# Swapping side chains on an antibody against cerebellin 2

How do you grip a surface where lysines, acidic side chains and an exposed tyrosine all sit close together? Charged groups need partners to make up for the water they lose, while an aromatic ring offers a flat face to cover. This site on cerebellin 2 precursor, from jawed vertebrates, poses both problems across several strands and their neighboring loops.

The target sequence is: LSLFVFQVLVNIGNHFDLASSIFVAPRKGIYSFSFHVVKVYNRQTIQVSLMQNGYPVISAFAGDQDVTREAASNGVLLHMEREDKVHLKLERGNLMGGWKYSTFSGFLVFPL

The starting antibody Fv is: VH: QVQLQQSDAELVKPGASVKISCKASGYTFANDEIHWAKQKPEQGLEWIGYITLGSGTTKYNEKFKGKATLTADKSSSTAYMQLNSLTSEDSAVYFCKRHYEDHWGQGTTLTVSS VL: DIQMTQSPASLSVSVGETVTITCRASENVRRFLAWYQQKQGKSPQLLVYAASTLADGVPSRFSGSGSGTQYSLKINSLQSEDFGSYYCQHQSRSPHTFGGGTRLEIK

Co-folded model of the target and the binder:
């Protein structure tokens, strides 16, 4: 088992909480999220879901073959109300450690 | 497989306080939320609030502010709910639940009796 | 707070029948709505989340539907193991209120 840990490069307004790795929407609007994940071990599946208010919205999956560094990605535009929460959930497998391989990005596209 | 183990049933007197524990076995994440609910005998469920394990951030149903206090110990993967100034209206089964995977604890029965 | 009005409060039906349980929210809950089954003396178990997505291991005779303020749980071809209580819960914003429950009794 491994923890899903991001190192933050940009966190304008501190809406991404480092202790919990949860993004909290500061205002109503349309937000863009994308993530790219890399698995560690061969013969391991990796599955990551983007969660909104505890519900899975989209997922990415990399299958189990004889490749140790497979990657998966997905992205979405979401309508969020003020204080809606978004985070990634590692459903299966282990991520390649640290910020160099796996990423999670988000930004407000259009305030409503 | 993740399981939530709650502390044993409690019999307490009015005016006392009680602290119910909810220990997660298996793997937990910093963004896990432990939610709490109350169910009086043969009645429905009431949402009390949650705590986020990694940050300690809480949200409460306003009805339970002052009554319930949620805390967590991340190192032991244990969430706690303290109930204060107990009355007979607090007699109920209390459940904890992980928000994202639908794992419920077995429930803790609290009986407040003179 | 968002109030959840669940109906009916109780239902007595035979195996093989189809039942529908409804929840009305006092405001739009944006399909952040779950349905739970609770057997006597047990913890609730998730049946449906996100209004219409079946939880893992839940038989296909269960289905959820709805949007906005109106949501339904349907059980086709009721089985004897389906008796118990059913609850909806919204998770659109705090507090995450439950419906009042539906007690489903088999014959």
């Amino acid at each position: 088992l491994s923890l899903f840990v991001f190192q933050v490069l940009v966190n304008i307004g501190n809406h991404f909480d480092l202790a919990s790795s949860i993004f909290v929407a500061p205002r109503k609007g349309i937000y863009s999220f994308s993530f790219h994940v890399v698995k560690v071990y061969n013969r391991q599946t990796i599955q990551v879901s983007l969660m909104q208010n505890g519900y899975p919205v989209i997922s990415a999956f990399a299958g189990d073959q004889d490749v140790t560094r497979e990657a998966a990605s997905n992205g979405v535009l979401l309508h969020m109300e003020r204080e809606d929460k978004v985070h990634l959930k590692l459903e299966r497998g282990n991520l390649m450690g640290g910020w160099k391989y796996s990423t999670f990005s988000g930004f407000l596209v259009f305030p409503l | 497989q993740v399981q939530l183990q709650q502390s044993d049933a409690e019999l307490v007197k009015p005016g006392a306080s009680v602290k119910i524990s909810c220990k997660a076995s298996g793997y937990t994440f910093a963004n896990d939320e432990i939610h709490w609910a109350k169910q009086k005998p043969e009645q429905g469920l009431e949402w009390i609030g949650y705590i986020t394990l990694g940050s300690g951030t809480t949200k409460y149903n306003e009805k339970f502010k002052g009554k319930a206090t949620l805390t967590a110990d991340k190192s032991s993967s244990t969430a706690y709910m303290q109930l204060n100034s107990l009355t007979s209206e607090d007699s109920a089964v209390y459940f904890c639940k992980r928000h994202y995977e639908d794992h419920w604890g077995q429930g803790t029965t609290l009986t407040v009796s003179s | 707070d968002i109030q959840m009005t669940q109906s009916p409060a109780s239902l007595s039906v035979s195996v093989g029948e189809t039942v529908t349980i409804t929840c009305r929210a006092s405001e739009n809950v944006r399909r952040f709505l779950a349905w739970y089954q609770q057997k006597q003396g047990k913890s609730p178990q998730l049946l449906v989340y996100a209004a219409s997505t079946l939880a893992d291991g839940v038989p296909s005779r269960f289905s959820g539907s709805g949007s906005g303020t109106q949501y339904s749980l349907k059980i086709n071809s009721l089985q004897s193991e389906d008796f118990g209580s059913y609850y909806c819960q919204h998770q659109s914003r705090s507090p995450h209120t439950f419906g009042g429950g539906t007690r489903l009794e088999i014959k």

All structures and binding changes here come from computation, and none has been checked by measurement. H: and L: mark the antibody's heavy and light chains, numbered sequentially along each, and residues without a prefix belong to the target. Each mutant is built on and compared with the baseline, the best design so far.

## H:F29Q, H:E33D and L:F32Y

In CDR-H1, H:F29 grazes S2 and L90, and H:E33 forms a salt bridge with K85. In CDR-L1, L:F32 lies against Q52, N53 and Y55. Do these swaps bring a predicted gain, a loss or no change in binding?

A gain, and this mutant becomes the baseline. H:Q29 hydrogen-bonds to the L90 backbone, H:D33 keeps the salt bridge, and L:Y32 bonds to Q52 and N53 while still covering Y55. Nearby, H:Y100 trades M51 and H87 for Y55 and P56. Adding polar groups beside polar partners probably helps, though no single swap can claim the credit.

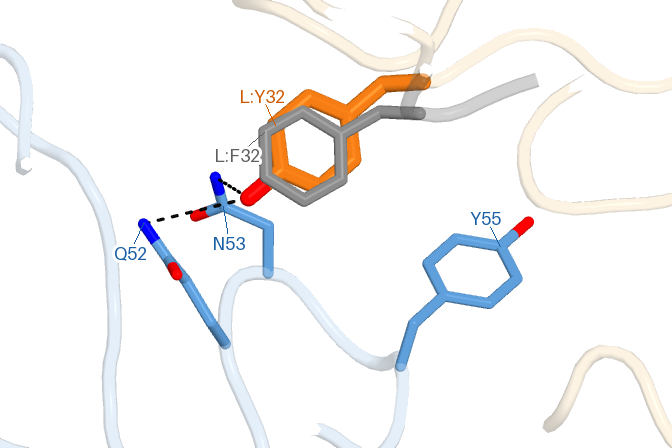
L:F32Y beside Q52, N53 and Y55, with the old side chain in gray, the new one in orange and target residues in blue. In every panel, a dashed line is a polar contact in that particular model; the description keeps to bonds found in a majority of the models.

## H:Y50R, L:R30K and L:Y32E

H:Y50, in CDR-H2, hydrogen-bonds to K85. L:R30 touches E81 and pairs with D84, and L:Y32 meets Q52, N53 and Y55. True or false: these swaps raise predicted affinity?

False; it falls sharply, and no reliable pose emerges. Arginine would bring positive charge toward K85, and glutamate cannot replace a ring against Y55, so either could be responsible.

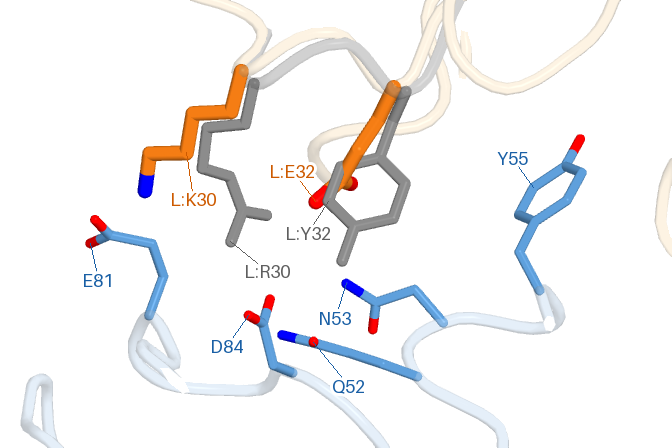
L:Y32E and L:R30K overlaid on the earlier pose, with Q52, N53, Y55, E81 and D84.

## L:R31M and L:A50L

Neither L:R31 in CDR-L1 nor L:A50 in CDR-L2 keeps a steady hold on the target in this baseline. Is modelled binding stronger or weaker with methionine and leucine?

Stronger, and both swaps carry forward. L:L50 reaches Y55, while L:M31 still makes no lasting contact and L:Y32 loses its bond to Q52. Extra nonpolar cover for Y55 is the likeliest explanation, although an indirect effect of methionine remains possible.

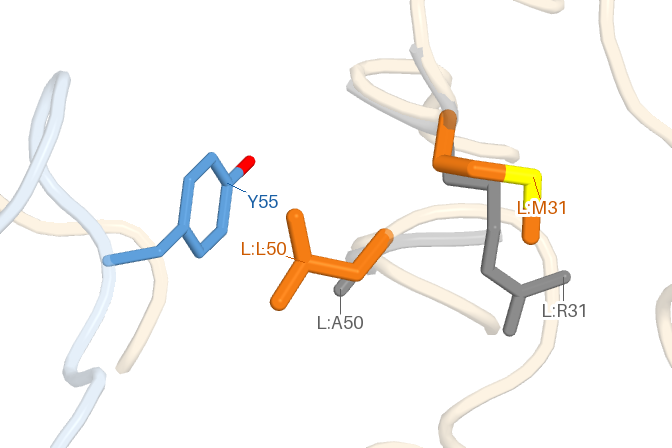
L:A50L and L:R31M, shown with Y55.

## H:Q29D and H:A30S

H:Q29 rests against K89 and L90 and bonds to the L90 backbone. Its neighbor H:A30 sits on S20. Should we expect a gain, a loss or a neutral result?

A large predicted loss. The pose shifts: H:D29 bonds to S2 and touches F4, H:S30 just brushes F4, and H:N31 lets go of H87. The new contacts apparently fail to repay what the loop leaves behind.

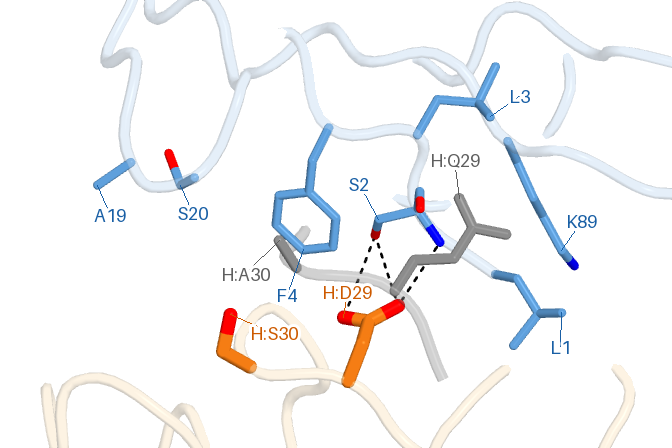
H:Q29D and H:A30S among L1, S2, L3, F4, A19, S20 and K89.

## H:A30T, H:T52A and H:Y100R

H:A30 contacts S20, and H:T52 in CDR-H2 skims S20, I22 and K85. H:Y100, in CDR-H3, lies across Y55 and P56. Is it true that this trio boosts computed affinity?

No, it drops steeply, with no trustworthy pose. Replacing an aromatic ring with a positive charge near K89 is one suspect, and threonine may also crowd S20.

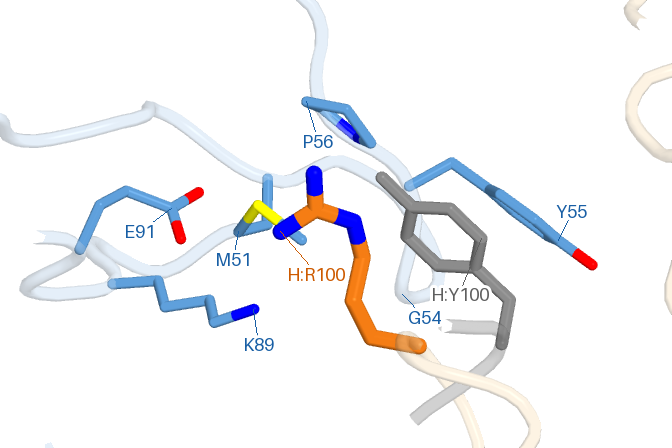
H:Y100R overlaid on the earlier pose, near G54, Y55, P56 and K89.

## H:T28H, H:T52V and H:H99E

H:T28 only brushes L1, and H:T52 lightly touches S20, I22 and K85. In CDR-H3, H:H99 leans on K89 and hydrogen-bonds to it. Stronger or weaker predicted binding?

Much weaker, and the complex cannot be placed with confidence. Glutamate beside a lysine looks attractive on paper, and the known contacts do not explain the result.

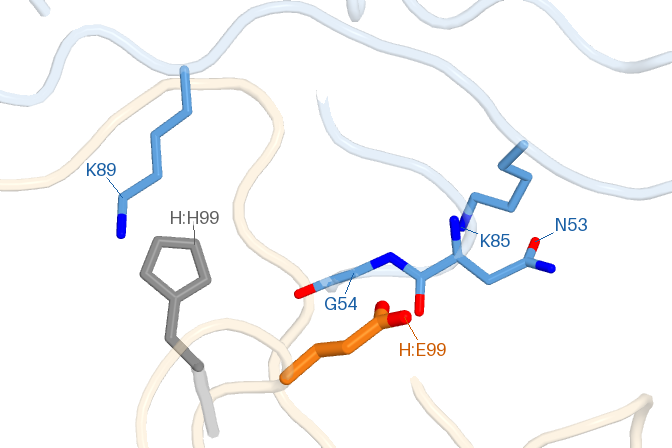
H:H99E overlaid on the earlier pose, with N53, G54, K85 and K89.

## H:Y50R and H:Y100R

H:Y50 bonds to K85, and H:Y100 covers Y55 and P56. Does turning both into arginine count as a modelled gain, a loss or neither?

A large loss. H:R50 lands near K85, and H:R100, despite bonding to the G54 backbone, sits close to K89. CDR-H1 also loses its bonds to the L88 and L90 backbones. Repulsion between like charges is the probable cause.

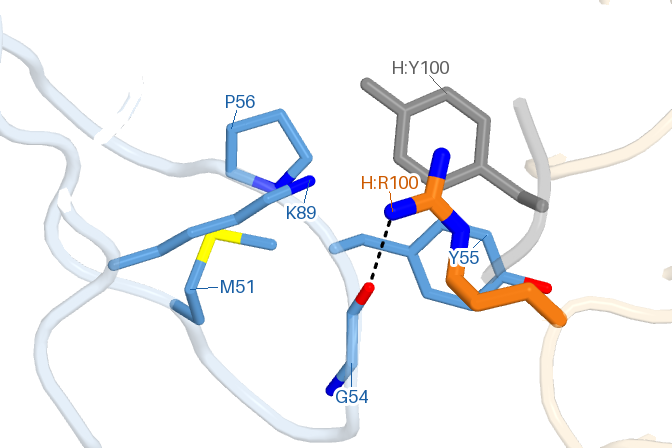
H:Y100R with M51, G54, Y55, P56 and K89.

## H:G54A, H:S55L and L:Y49E

In CDR-H2, H:G54 grazes A19, and H:S55 grazes D17, A19 and S20. The framework residue L:Y49 rests on Y55. True or false: predicted affinity goes up?

False; it goes far down, leaving no dependable pose. Glutamate removes a ring from beside Y55, and the larger side chains may not suit the CDR-H2 turn.

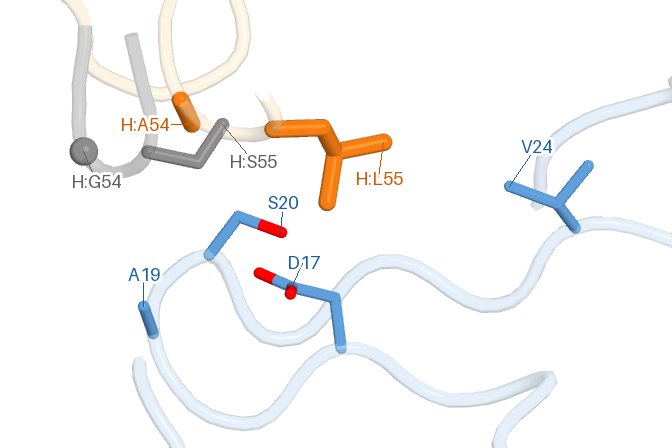
H:S55L and H:G54A beside D17, A19, S20 and V24.

## H:N31A, L:R30L and L:S92N

H:N31, in CDR-H1, nestles against I22 and H87 and bonds to H87 and the L88 backbone. L:R30 touches E81 and pairs with D84, which L:S92 in CDR-L3 only skims. Is the mutant expected to bind more strongly or more weakly?

Far more weakly, with its pose unresolved. Alanine would leave I22 and H87 less covered, and leucine cannot form a salt bridge with D84. Both may matter.

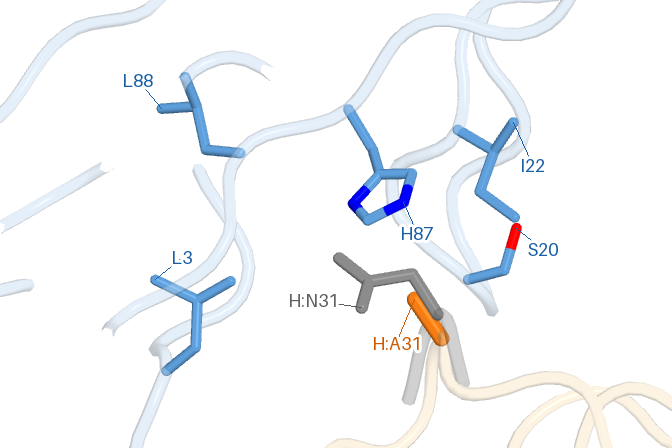
H:N31A overlaid on the earlier pose, with L3, S20, I22, H87 and L88.

## H:N31V, L:A34F and L:S92M

H:N31 again starts out engaged with I22, H87 and L88. L:A34 in CDR-L1 makes glancing contact with Y55, as L:S92 does with D84. Gain, loss or neutral in the prediction?

A heavy loss, with no convincing pose. Valine is short and has no polar group to offer, while phenylalanine may be too bulky for a spot that held alanine.

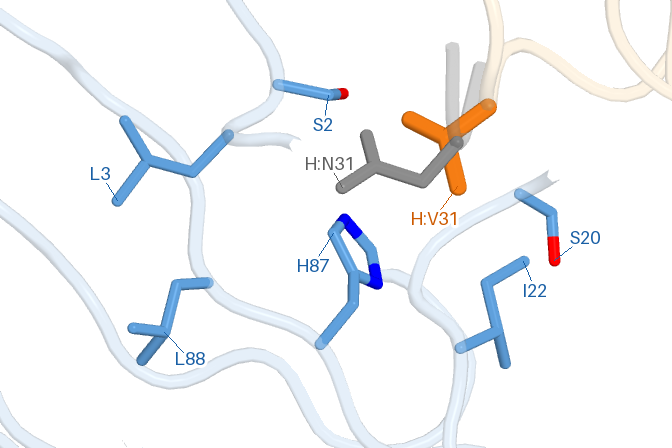
H:N31V among S2, L3, S20, I22, H87 and L88.

## H:Y27H, H:Y50F and L:L50G

H:Y27 in CDR-H1 lies against S2, H:Y50 bonds to K85, and L:L50 presses on Y55. Would it be true to say that these swaps increase modelled affinity?

No, it decreases greatly. Each contact fades to a light touch: H:H27 with L1 and S2, H:F50 with K85, and L:G50 with Y55. Losing the hydroxyl at K85 and the cover over Y55 plausibly both contribute.

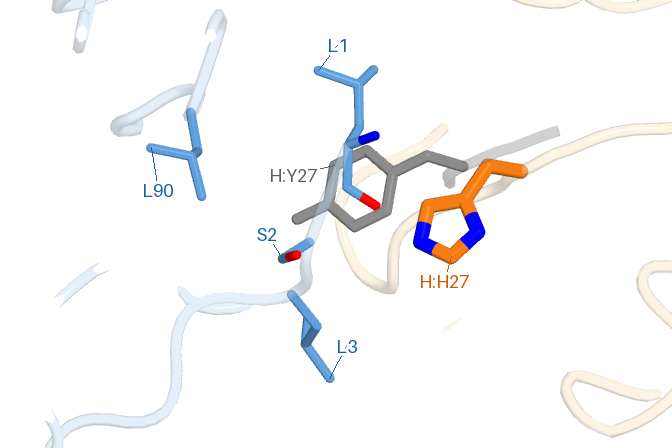
H:Y27H with L1, S2, L3 and L90.

## H:Q29Y, H:K59Y and L:L50W

H:Q29 contacts K89 and L90, H:K59 in CDR-H2 forms a salt bridge with E83, and L:L50 meets Y55. Do aromatics here make predicted binding stronger or weaker?

Much weaker, and no pose is credible. The E83 salt bridge is no longer possible, and the big rings may overfill their spaces.

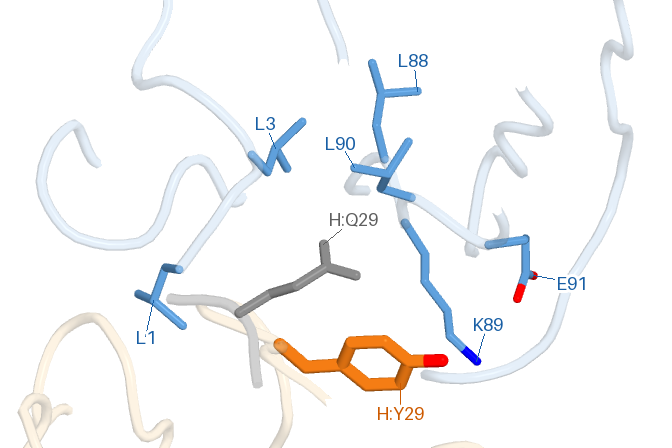
H:Q29Y overlaid on the earlier pose, near L1, L3, L88, K89 and L90.

## H:Q29K, H:Y100L and L:L50I

H:Q29 sits by K89 and bonds to the L90 backbone, while H:Y100 and L:L50 both contact Y55. Is the computed result a gain, a loss or a draw?

A large loss, without a settled pose. Lysine would put positive charge next to K89, and the other swaps reshape the surface around Y55, where being nonpolar may not be enough.

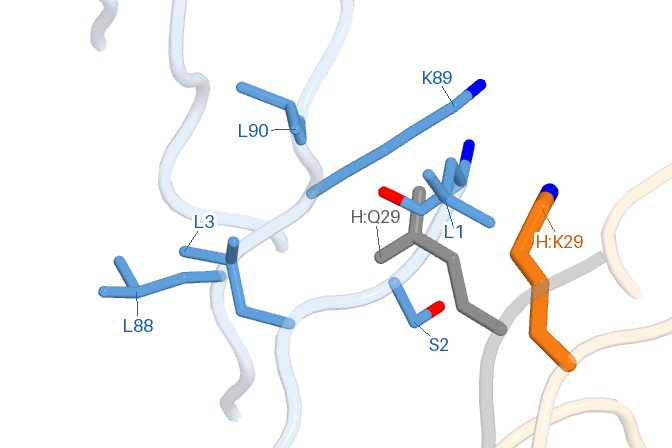
H:Q29K among L1, S2, L3, L88, K89 and L90.

## H:S55G and L:Y32L

H:S55 lies at the fringe of D17, A19 and S20. L:Y32 bonds to N53 and rests against N53 and Y55. True or false: this pair improves predicted affinity?

False; it falls a long way, and the pose is uncertain. Leucine offers neither ring nor hydroxyl, which fits the earlier result with glutamate here, though glycine may also loosen CDR-H2.

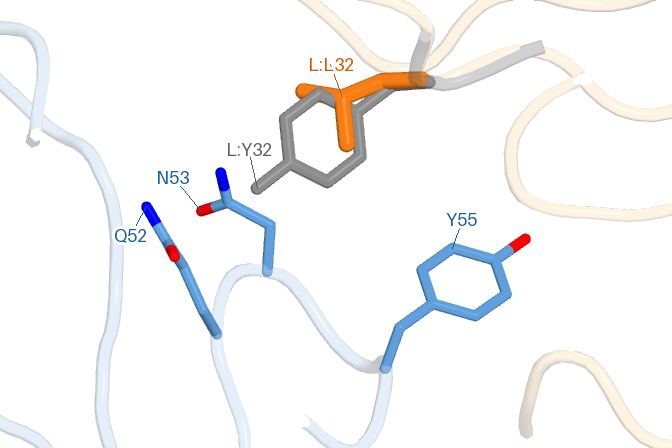
L:Y32L overlaid on the earlier pose, with Q52, N53 and Y55.

## H:Q29D, H:Y50N and H:G54R

H:Q29 bonds to the L90 backbone, H:Y50 bonds to K85, and H:G54 skims A19. Which word fits the modelled binding, stronger or weaker?

Weaker by far, with no reliable placement. Aspartate and asparagine may be too short to reach the old partners, and arginine adds considerable bulk where glycine had none.

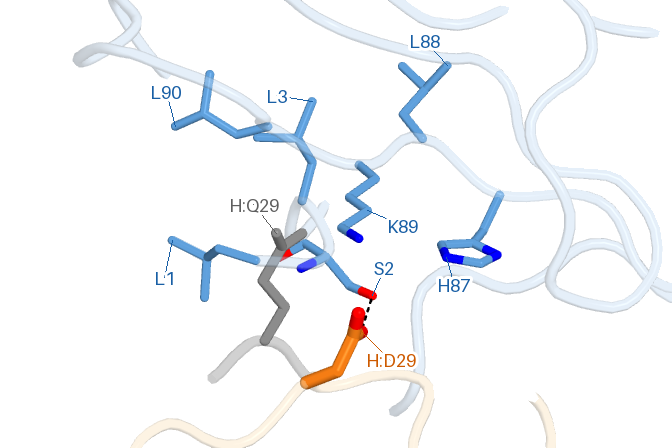
H:Q29D near L1, S2, L3, H87, L88, K89 and L90.

## H:T28F, H:N31Y and L:A34V

H:T28 brushes L1, and L:A34 brushes Y55. H:N31 touches I22 and bonds to H87 and the L88 backbone. Is this a predicted gain, a loss or neutral?

A gain, giving a new baseline. H:Y31 spreads over I22, H87 and K89, and its backbone bonds to that of S20. H:F28 has no steady contact, and L:V34 still only brushes Y55. Elsewhere, H:T52 gains a bond to K85, while H:Q29 loses its bond to L90 and H:Y27 leaves S2. The tyrosine's broad coverage, which alanine and valine could not offer, is the likeliest benefit, but it is not tested alone.

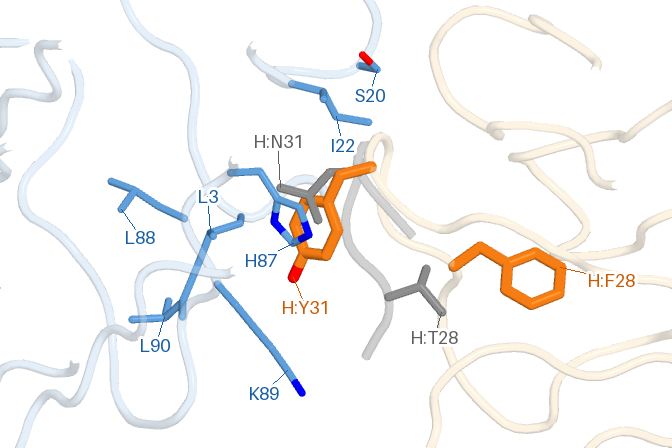
H:N31Y and H:T28F with S20, I22, H87, L88, K89 and L90.

## H:Y31Q and H:Y50W

H:Y31 covers I22, H87 and K89 and shares a backbone bond with S20. H:Y50 both leans on K85 and bonds to it. True or false: these swaps lift computed affinity?

False; it goes down, and the baseline stands. H:Q31 bonds to S2, H87 and the backbones of L3, S21 and L88, but gives up K89. H:W50 touches K85 without bonding to it, H:A30 leaves S20, and H:H99 loses its bond to K89. Glutamine's new hydrogen bonds apparently do not offset the looser hold on the lysines.

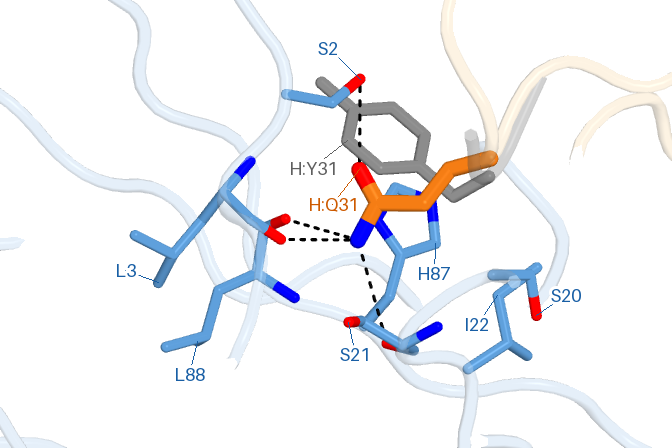
H:Y31Q among S2, L3, S20, S21, I22, H87 and L88.

## The design that comes out on top

The best design carries H:T28F, H:F29Q, H:N31Y, H:E33D, L:R31M, L:F32Y, L:A34V and L:A50L. It is predicted to bind far better than the start, and its interface is modelled with confidence.

Its sequence is: VH: QVQLQQSDAELVKPGASVKISCKASGYFQAYDDIHWAKQKPEQGLEWIGYITLGSGTTKYNEKFKGKATLTADKSSSTAYMQLNSLTSEDSAVYFCKRHYEDHWGQGTTLTVSS VL: DIQMTQSPASLSVSVGETVTITCRASENVRMYLVWYQQKQGKSPQLLVYLASTLADGVPSRFSGSGSGTQYSLKINSLQSEDFGSYYCQHQSRSPHTFGGGTRLEIK

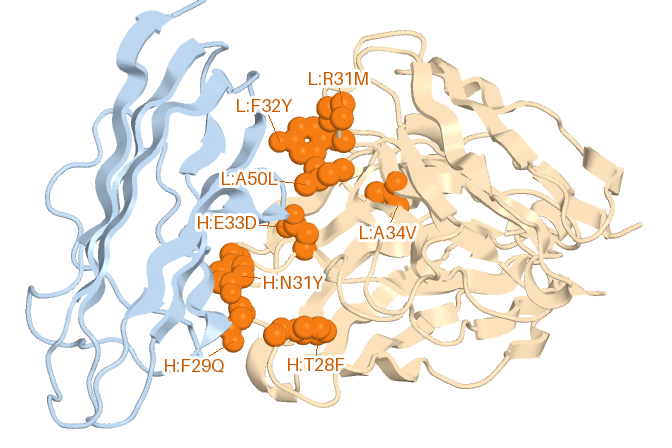
The whole final complex, with the target in pale blue, the binder in pale orange and side chains that differ from the start as orange spheres.

## What this target wants

The predictions favor surrounding Y55 with rings and well-fitted nonpolar side chains: H:Y100, L:Y32, L:Y49 and L:L50, with L:Q91 adding a hydrogen bond. The hydroxyl of L:Y32 also serves N53. On the CDR-H1 side, they favor a broad aromatic at H:31 over I22, H87 and K89, next to a small H:A30 against S20.

The lysines are best met with acids and neutral hydrogen-bonding groups: H:D33, H:Y50 and H:T52 for K85, and H:E101 and H:H99 for K89. L:R30 supplies the positive partner for D84.

Since the swaps always come in groups, the warnings are inferences. The predictions argue against positive charges near K85 or K89, removing the rings around Y55, dropping the H:Y50 hydroxyl, and resizing L:L50. They also caution against judging a swap by its new hydrogen bonds without asking which contacts it gives up.